# Editing a minibinder against TsaE

The binder covers a patch of TsaE made of an exposed strand, nearby loops and a helical stretch rich in glutamates. The target is the tRNA threonylcarbamoyladenosine biosynthesis protein TsaE from Poribacteria bacterium, possibly just one domain of it. The binder is a 69-residue miniprotein.

Target sequence: MRVVQSQSEKKQMENRNESFKTENPEDTQALGEKLGKTLKQGDVIALIGDLGTGKTCLTQGIARGVGIASGEVVNSPSYILINEYNGTVPIYHIDLYRLENSEEIAELGLSEYVEGDGICIIEWAERMADALPDTCIKIHITLAGANTLHSDGEVSESILDSPEDENIRHIEIQYPISR

Starting binder: MADFRALRRLREEFGGSDLFLKFLRYLRIDPDSGNIQFSAPPADASPEERRELYRLFRRFRRLRRRARR

A model of the two together, with the target as the first chain:
């Protein structure tokens, strides 16, 4: 006599999402640092958000959490395309702000970073979306009062209540299924 | 040292050309930390020039990896 288990108990594999609210740049850096401490060699982080949302601030925190060498400061003036930093492992910081053409982005040969031996952090990563690995961690950063894309596909708009709210960021971290 | 050897090899491959000298304008190597920055060429540079500068940067990265052994 053999009992067949119900298919309803099979676990569905879904992306894991986390949502955060930060109230100042220090909170954003602290969130980045907490994330950075969990990263492994070879991880790719895709930062998605409009200008001024704090992608570089979050990147600074992530780099600190990974173990960037003491005294190093991550910055991303609009003309810097690629930074390579030393740390516990190599840290690659890529900012695609200046490059809108997918053909030009392909010419950079970013696969060596994305598939490489370090931690790769990409700002404006939506500009290379079809080249991002399935295993990348995607982070969406929005301002208070901007449309917010929820993990279920819904969009909402936050309304600013006071001038201090302009420092508020909504940060959603989407982990890959295999994580 | 690996950075210097990689640049010397790159100069030997592309030396005597304006392209290599232009490439150096967009590359920064911090001598103390070894950190590397690569800047985007300006928007008014031709697509062909940007493509060639990216090719030099890719070649520099490859040479650098070989020299670090």
């Amino acid at each position: 006599m053999r009992v067949v288990q119900s298919q309803s108990e099979k676990k569905q594999m879904e992306n894991r999402n986390e949502s955060f609210k930060t109230e100042n740049p220090e909170d954003t850096q602290a969130l980045g640092e907490k994330l950075g401490k969990t990263l492994k060699q070879g991880d790719v982080i895709a930062l998605i958000g409009d200008l001024g949302t704090g992608k570089t601030c979050l990147t600074q925190g992530i780099a600190r959490g990974v173990g960037i060498a003491s005294g190093e400061v991550v910055n991303s003036p609009s003309y810097i395309l690629i930074n390579e930093y030393n740390g516990t492992v190599p840290i690659y910081h890529i900012d695609l702000y200046r490059l809108e053409n997918s053909e030009e982005i392909a010419e950079l040969g970013l696969s060596e970073y994305v598939e490489g031996d370090g931690i790769c952090i990409i700002e404006w990563a939506e500009r290379m979306a079809d080249a991002l690995p399935d295993t990348c961690i995607k982070i969406h950063i929005t301002l208070a009062g901007a449309n917010t894309l929820h993990s279920d596909g819904e969009v909402s708009e936050s309304i600013l209540d006071s001038p201090e709210d302009e420092n508020i960021r909504h940060i959603e971290i989407q982990y890959p299924i295999s994580r | 040292m690996a950075d210097f050897r990689a640049l010397r090899r790159l100069r030997e491959e592309f030396g005597g050309s304006d392209l290599f000298l232009k490439f150096l304008r967009y590359l920064r190597i911090d001598p103390d930390s070894g950190n590397i920055q690569f800047s985007a060429p300006p928007a008014d540079a031709s697509p062909e020039e940007r493509r060639e500068l990216y090719r030099l940067f890719r070649r520099f990265r490859r040479l650098r990896r070989r020299a670090r052994r």

Every structure and binding effect described here is computed, not measured.

In the starting model, the binder's second strand pairs with the target strand running from L81 to N86, while its third helix faces the target's E104 to Y113. Each trial edits the binder and is compared with the running best, initially this starting design.

## Trial 1: A43->E

Q: The binder's A43 sits in a loop and just grazes the target's R98. What happens with a glutamate here?

A: The prediction is essentially unchanged, and the edit is dropped. E43 also only grazes R98. Opposite charges can attract, but no salt bridge forms here.

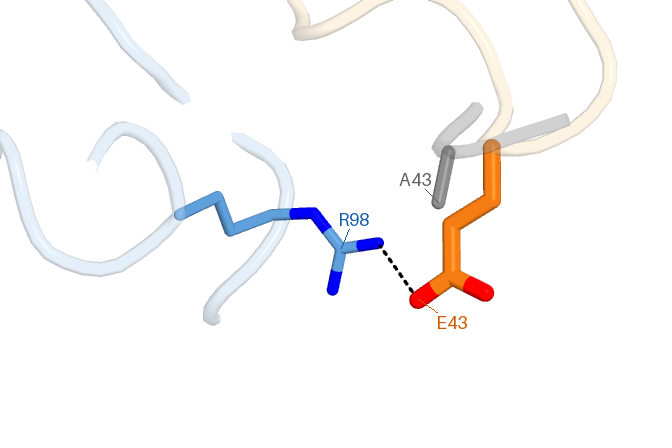
A43->E near the target's R98, with the old side chain in gray, the new one in orange and target residues in blue. Here and below, any dashes link polar atoms that lie close in one sampled model; the text follows the consensus of the predictions, so the two can differ.

## Trial 2: S39->L

Q: S39, on the binder's second strand, lightly brushes the target's Y79, I80 and L81. How does leucine compare?

A: It comes out level in the prediction, so serine stays. L39 does rest against Y79 and I80, but the added hydrophobic contact apparently contributes little.

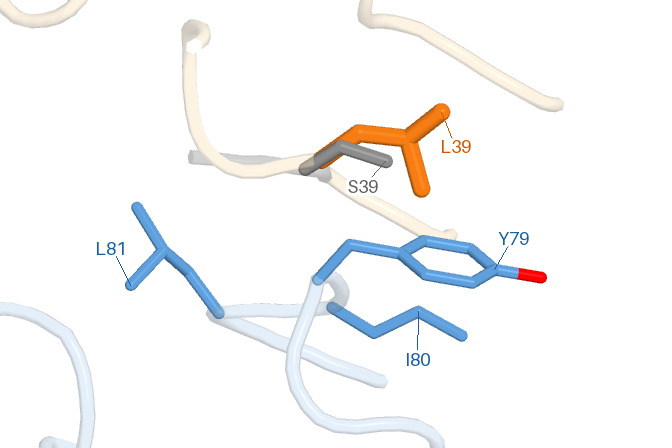
S39->L beside the target's Y79, I80 and L81.

## Trial 3: F38->L

Q: The binder's F38 forms backbone hydrogen bonds with the target's L81 and I82, and its ring lies against L81. What does leucine do in this strand position?

A: The predicted result is about the same, and F38 remains. L38 keeps the backbone bonds and leans on I82 instead, while the binder's A40 trades the target's L81 for R98. A smaller hydrophobic side chain seems sufficient.

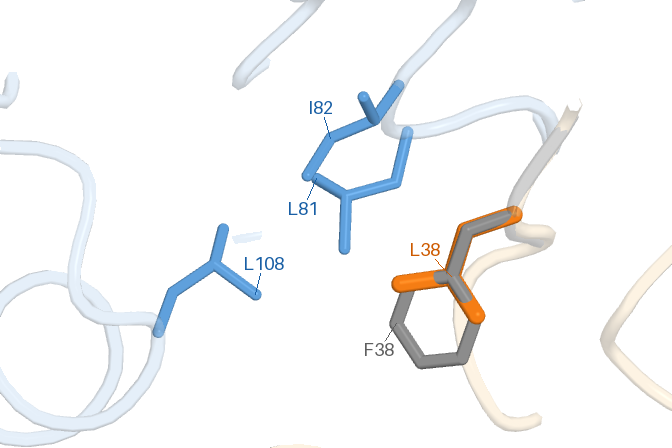
F38->L with the target's L81, I82 and L108.

## Trial 4: R61->T

Q: From the binder's third helix, R61 hydrogen-bonds to the target's L108 backbone and to Y113, which it also lies against. How does threonine fare?

A: It comes out neither ahead nor behind in the prediction and is not kept. T61 loses the bond to L108, but still bonds to Y113 and fits against it and the target's E112. A short polar residue can apparently do enough of the arginine's job.

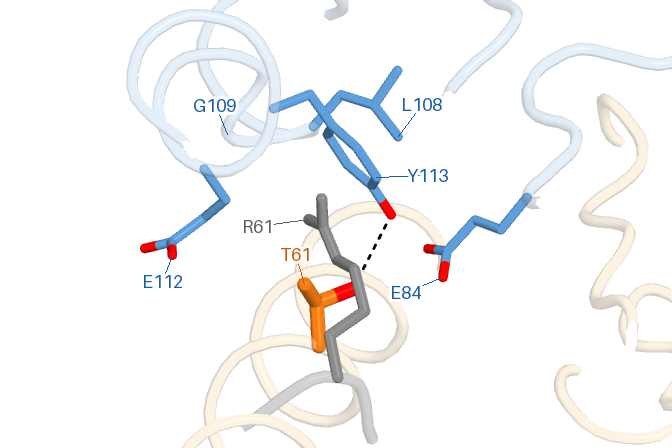
R61->T among the target's E84, L108, G109, E112 and Y113.

## Trial 5: Y54->K

Q: Y54, on the binder's third helix, nestles against the target's L81, E104, E107 and L108 and hydrogen-bonds to E104. What follows from placing a lysine here?

A: The design comes out far behind in the prediction, so tyrosine stays. K54 forms salt bridges with E104 and E107 and touches L108, but no longer reaches L81. Charge pairing probably cannot replace a broad ring covering the leucines.

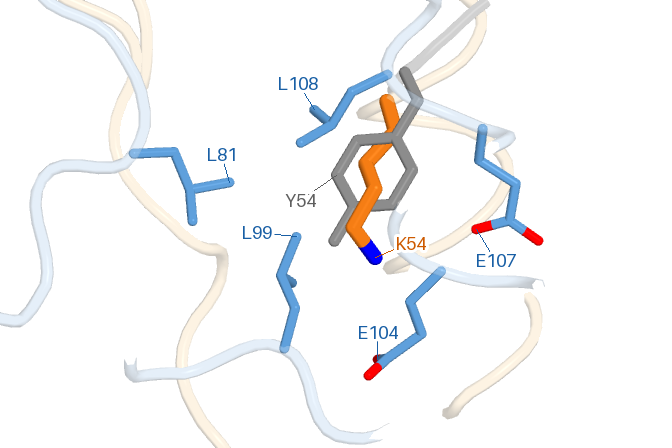
Y54->K with the target's L81, L99, E104, E107 and L108.

## Trial 6: Y54->V

Q: What about valine in place of the binder's Y54, which spans the target's L81, E104, E107 and L108?

A: The prediction puts it far behind, and it is discarded. V54 retains only the contact with L108. Valine is hydrophobic, but it seems too short to fill the space and has no hydroxyl for E104.

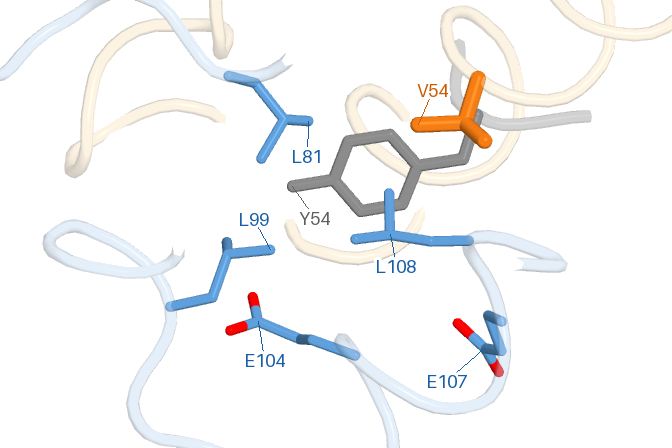
Y54->V with the target's L81, L99, E104, E107 and L108.

## Trial 7: D3->A

Q: D3, in the binder's first helix, makes no lasting contact with the target. What is the effect of alanine?

A: This design comes out ahead in the prediction and becomes the running best. A3 makes no lasting contact either. Elsewhere, the binder's R58 settles against the target's G109 and its R61 against E112, while its R62 loses a salt bridge to E112.

These shifts do not clearly explain the gain. Alanine may favor the helix, or removing a negative charge may suit the acidic target surface.

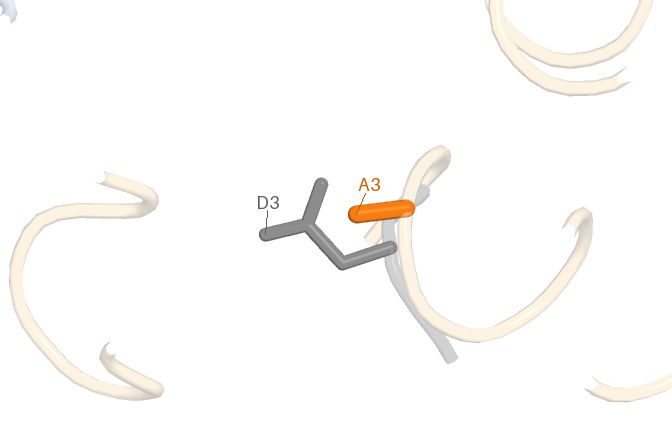
D3->A, with no target residue close enough to be drawn.

## Trial 8: F38->L

Q: With A3 in place, the binder's F38 bonds to the backbone of the target's L81 and I82 and lies against L81 and L108. How does leucine compare in this setting?

A: Again the two are level in the prediction, and F38 is retained. L38 preserves the strand pairing and shifts onto I82, while the binder's A40 loses contact with L81. The aromatic ring appears to be optional.

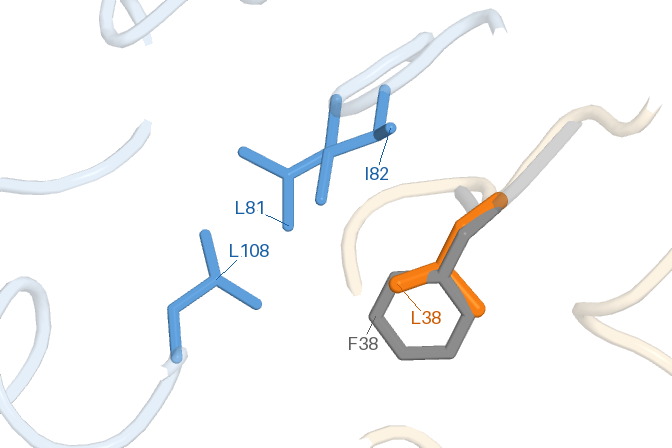
F38->L with the target's L81, I82 and L108.

## Trial 9: I36->K

Q: The binder's I36 pairs its backbone with the target's E84 and also rests against that residue. What does lysine bring?

A: It comes out behind in the prediction and is dropped. K36 keeps both kinds of contact but forms no salt bridge, and the binder's R58 loses touch with the target's G109. The contacts say little about why. Isoleucine's branched side chain may support the strand better.

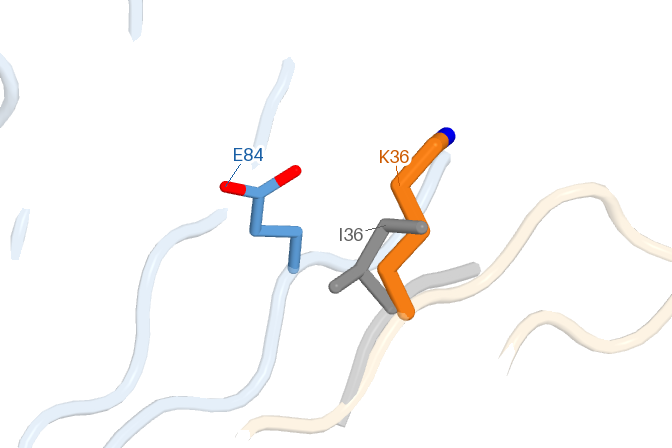
I36->K beside the target's E84.

## Trial 10: Y26->R

Q: Y26, in the binder's second helix, has no steady contact with the target. What happens when it becomes arginine?

A: The prediction puts this design ahead, making it the running best, with both A3 and R26. R26 has no steady contact either. However, the binder's R50 gains a hydrogen bond to the target's R98 backbone and a salt bridge with E100. The binder's R58 loses its bonds to the target's E107, and A40 of the binder leaves L81.

The effect is presumably indirect, perhaps through added positive charge or a small change in how the helices sit.

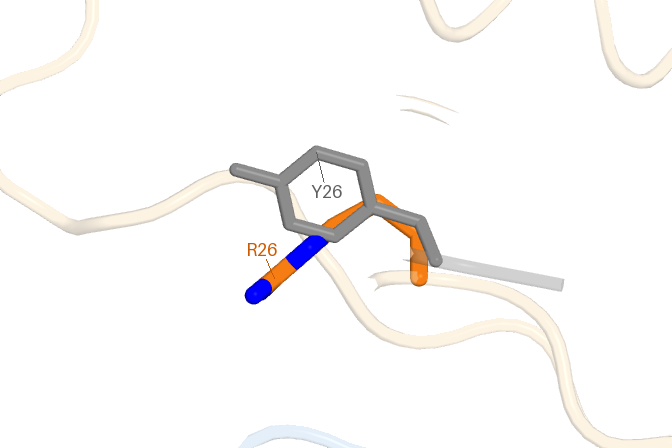
Y26->R, with no target residue close enough to be drawn.

## Trial 11: G34->E

Q: G34, on the binder's second strand, only skims the target's N86. How does a glutamate fare here?

A: The edit falls behind in the prediction, so glycine stays. E34 skims the target's E84. Despite some new contacts along the strand, the binder's S33 and N35 lose their hydrogen bonds to N86, and its R50 loses the salt bridge to the target's E100. Glycine may permit a backbone shape this end of the strand needs, and an acid near E84 may be repelled.

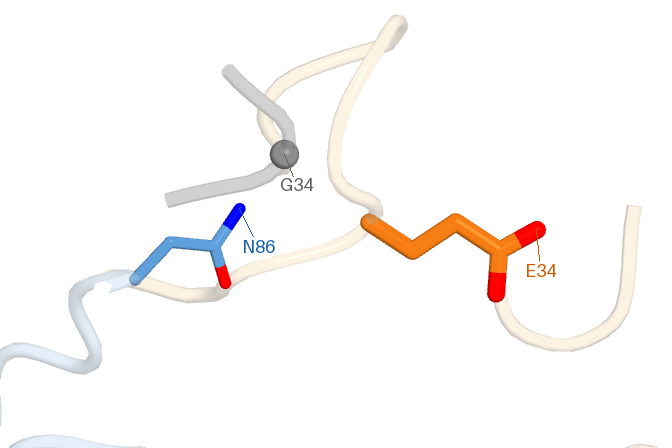
G34->E near the target's N86.

## Trial 12: R50->T

Q: R50, on the binder's third helix, forms salt bridges with the target's E100 and E104 and bonds to the R98 backbone. What does threonine do in its place?

A: It comes out behind in the prediction and is not adopted. T50 merely brushes E104, and the binder's R58 loses its bonds to the target's A106 and E112. Threonine probably lacks both the reach and the charge for these glutamates.

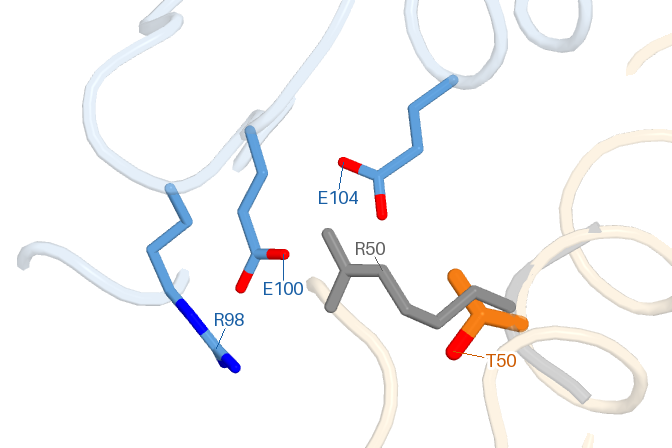
R50->T with the target's R98, E100 and E104.

## Trial 13: Y54->G

Q: The binder's Y54 still lies against the target's L81, E104, E107 and L108, bonding to E104. What is the result with glycine?

A: The design lands far behind in the prediction, and Y54 stays. G54 hardly reaches E107 and L108, and a new salt bridge from the binder's R55 to E107 does not compensate. Glycine can weaken a helix, but lysine and valine also fall far behind, so losing the ring is the likeliest shared cause.

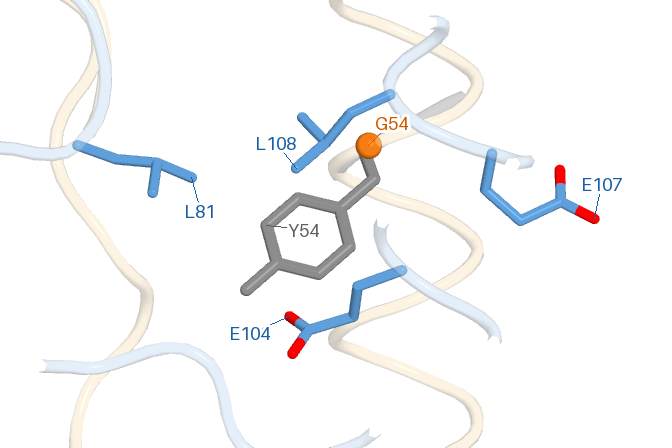
Y54->G with the target's L81, E104, E107 and L108.

## Trial 14: R64->P

Q: Near the end of the binder's third helix, R64 forms a salt bridge with the target's E84. How does proline compare?

A: Proline comes out far behind in the prediction and is discarded. P64 has no lasting target contact, and the binder's R50 loses its hold on the target's R98 and E100. The missing salt bridge may be responsible, though proline also tends to disrupt helices.

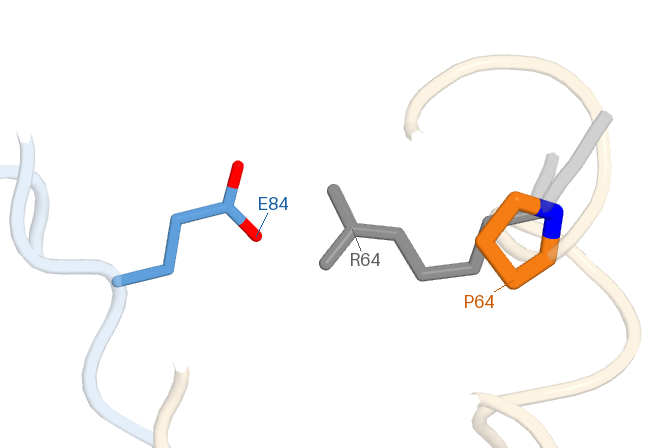
R64->P near the target's E84.

## Trial 15: R64->N

Q: What if the binder's R64, the partner of the target's E84, becomes asparagine?

A: The prediction places this far behind too, and arginine stays. N64 makes no steady contact. The binder's R68 gains a hydrogen bond to the target's N86, but its R50 again loses contacts with R98 and E100. Asparagine lacks proline's backbone constraint, so the lost charge pair with E84 is the more likely common explanation.

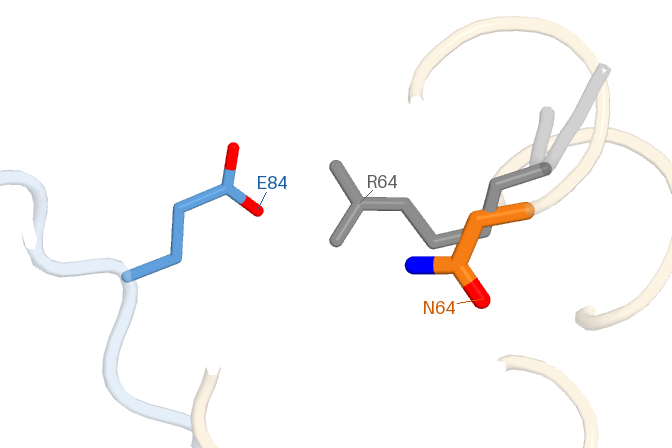
R64->N near the target's E84.

## Trial 16: R50->M

Q: The binder's R50 links to the target's R98 backbone, E100 and E104. How does methionine fare?

A: It comes out far behind in the prediction and is dropped. M50 only grazes E104. The binder's Y54 loses the target's L81, and its R58 loses bonds to A106 and E112. Methionine is long but uncharged, suggesting that length alone is not enough. The contacts do not clearly show why it trails further than threonine.

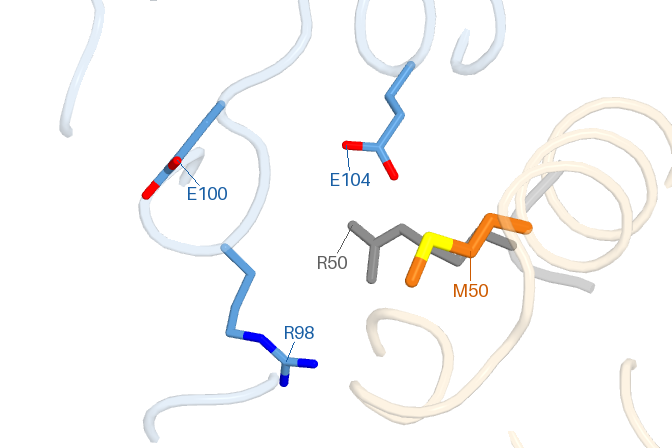
R50->M with the target's R98, E100 and E104.

## The overall best design

The overall best carries D3->A + Y26->R. It comes out far ahead of the start in the prediction, with a confidently modelled interface, although neither edited residue steadily touches the target.

Final binder: MAAFRALRRLREEFGGSDLFLKFLRRLRIDPDSGNIQFSAPPADASPEERRELYRLFRRFRRLRRRARR

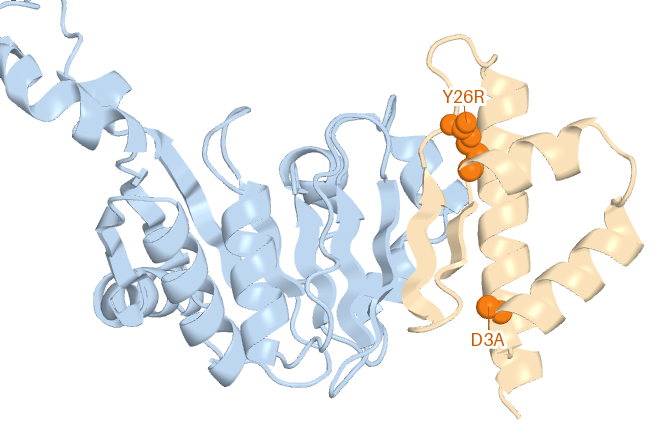
The final complex, with the target in pale blue, the binder in pale orange and the side chains changed from the start as orange spheres.

## What this target wants

The predictions favor a binder strand paired with the target's L81 to N86, backed by a helix that brings positive charges to the target's glutamates. On that helix, they favor tyrosine at 54 to cover the target's L81 and L108 and bond to E104. They also favor arginine at 50 for E100 and E104, and at 64 for E84.

On the binder's strand, isoleucine at 36 and glycine at 34 are preferred to the charged replacements tried. Position 38 accepts phenylalanine or leucine, and the edits at 39, 43 and 61 make little predicted difference. Away from the interface, A3 and R26 are favored, and both make the binder's net charge more positive.

The predictions argue against shrinking the binder's Y54 or trading its ring for a charge, neutralizing its R50 or R64, and placing an acid at its position 34.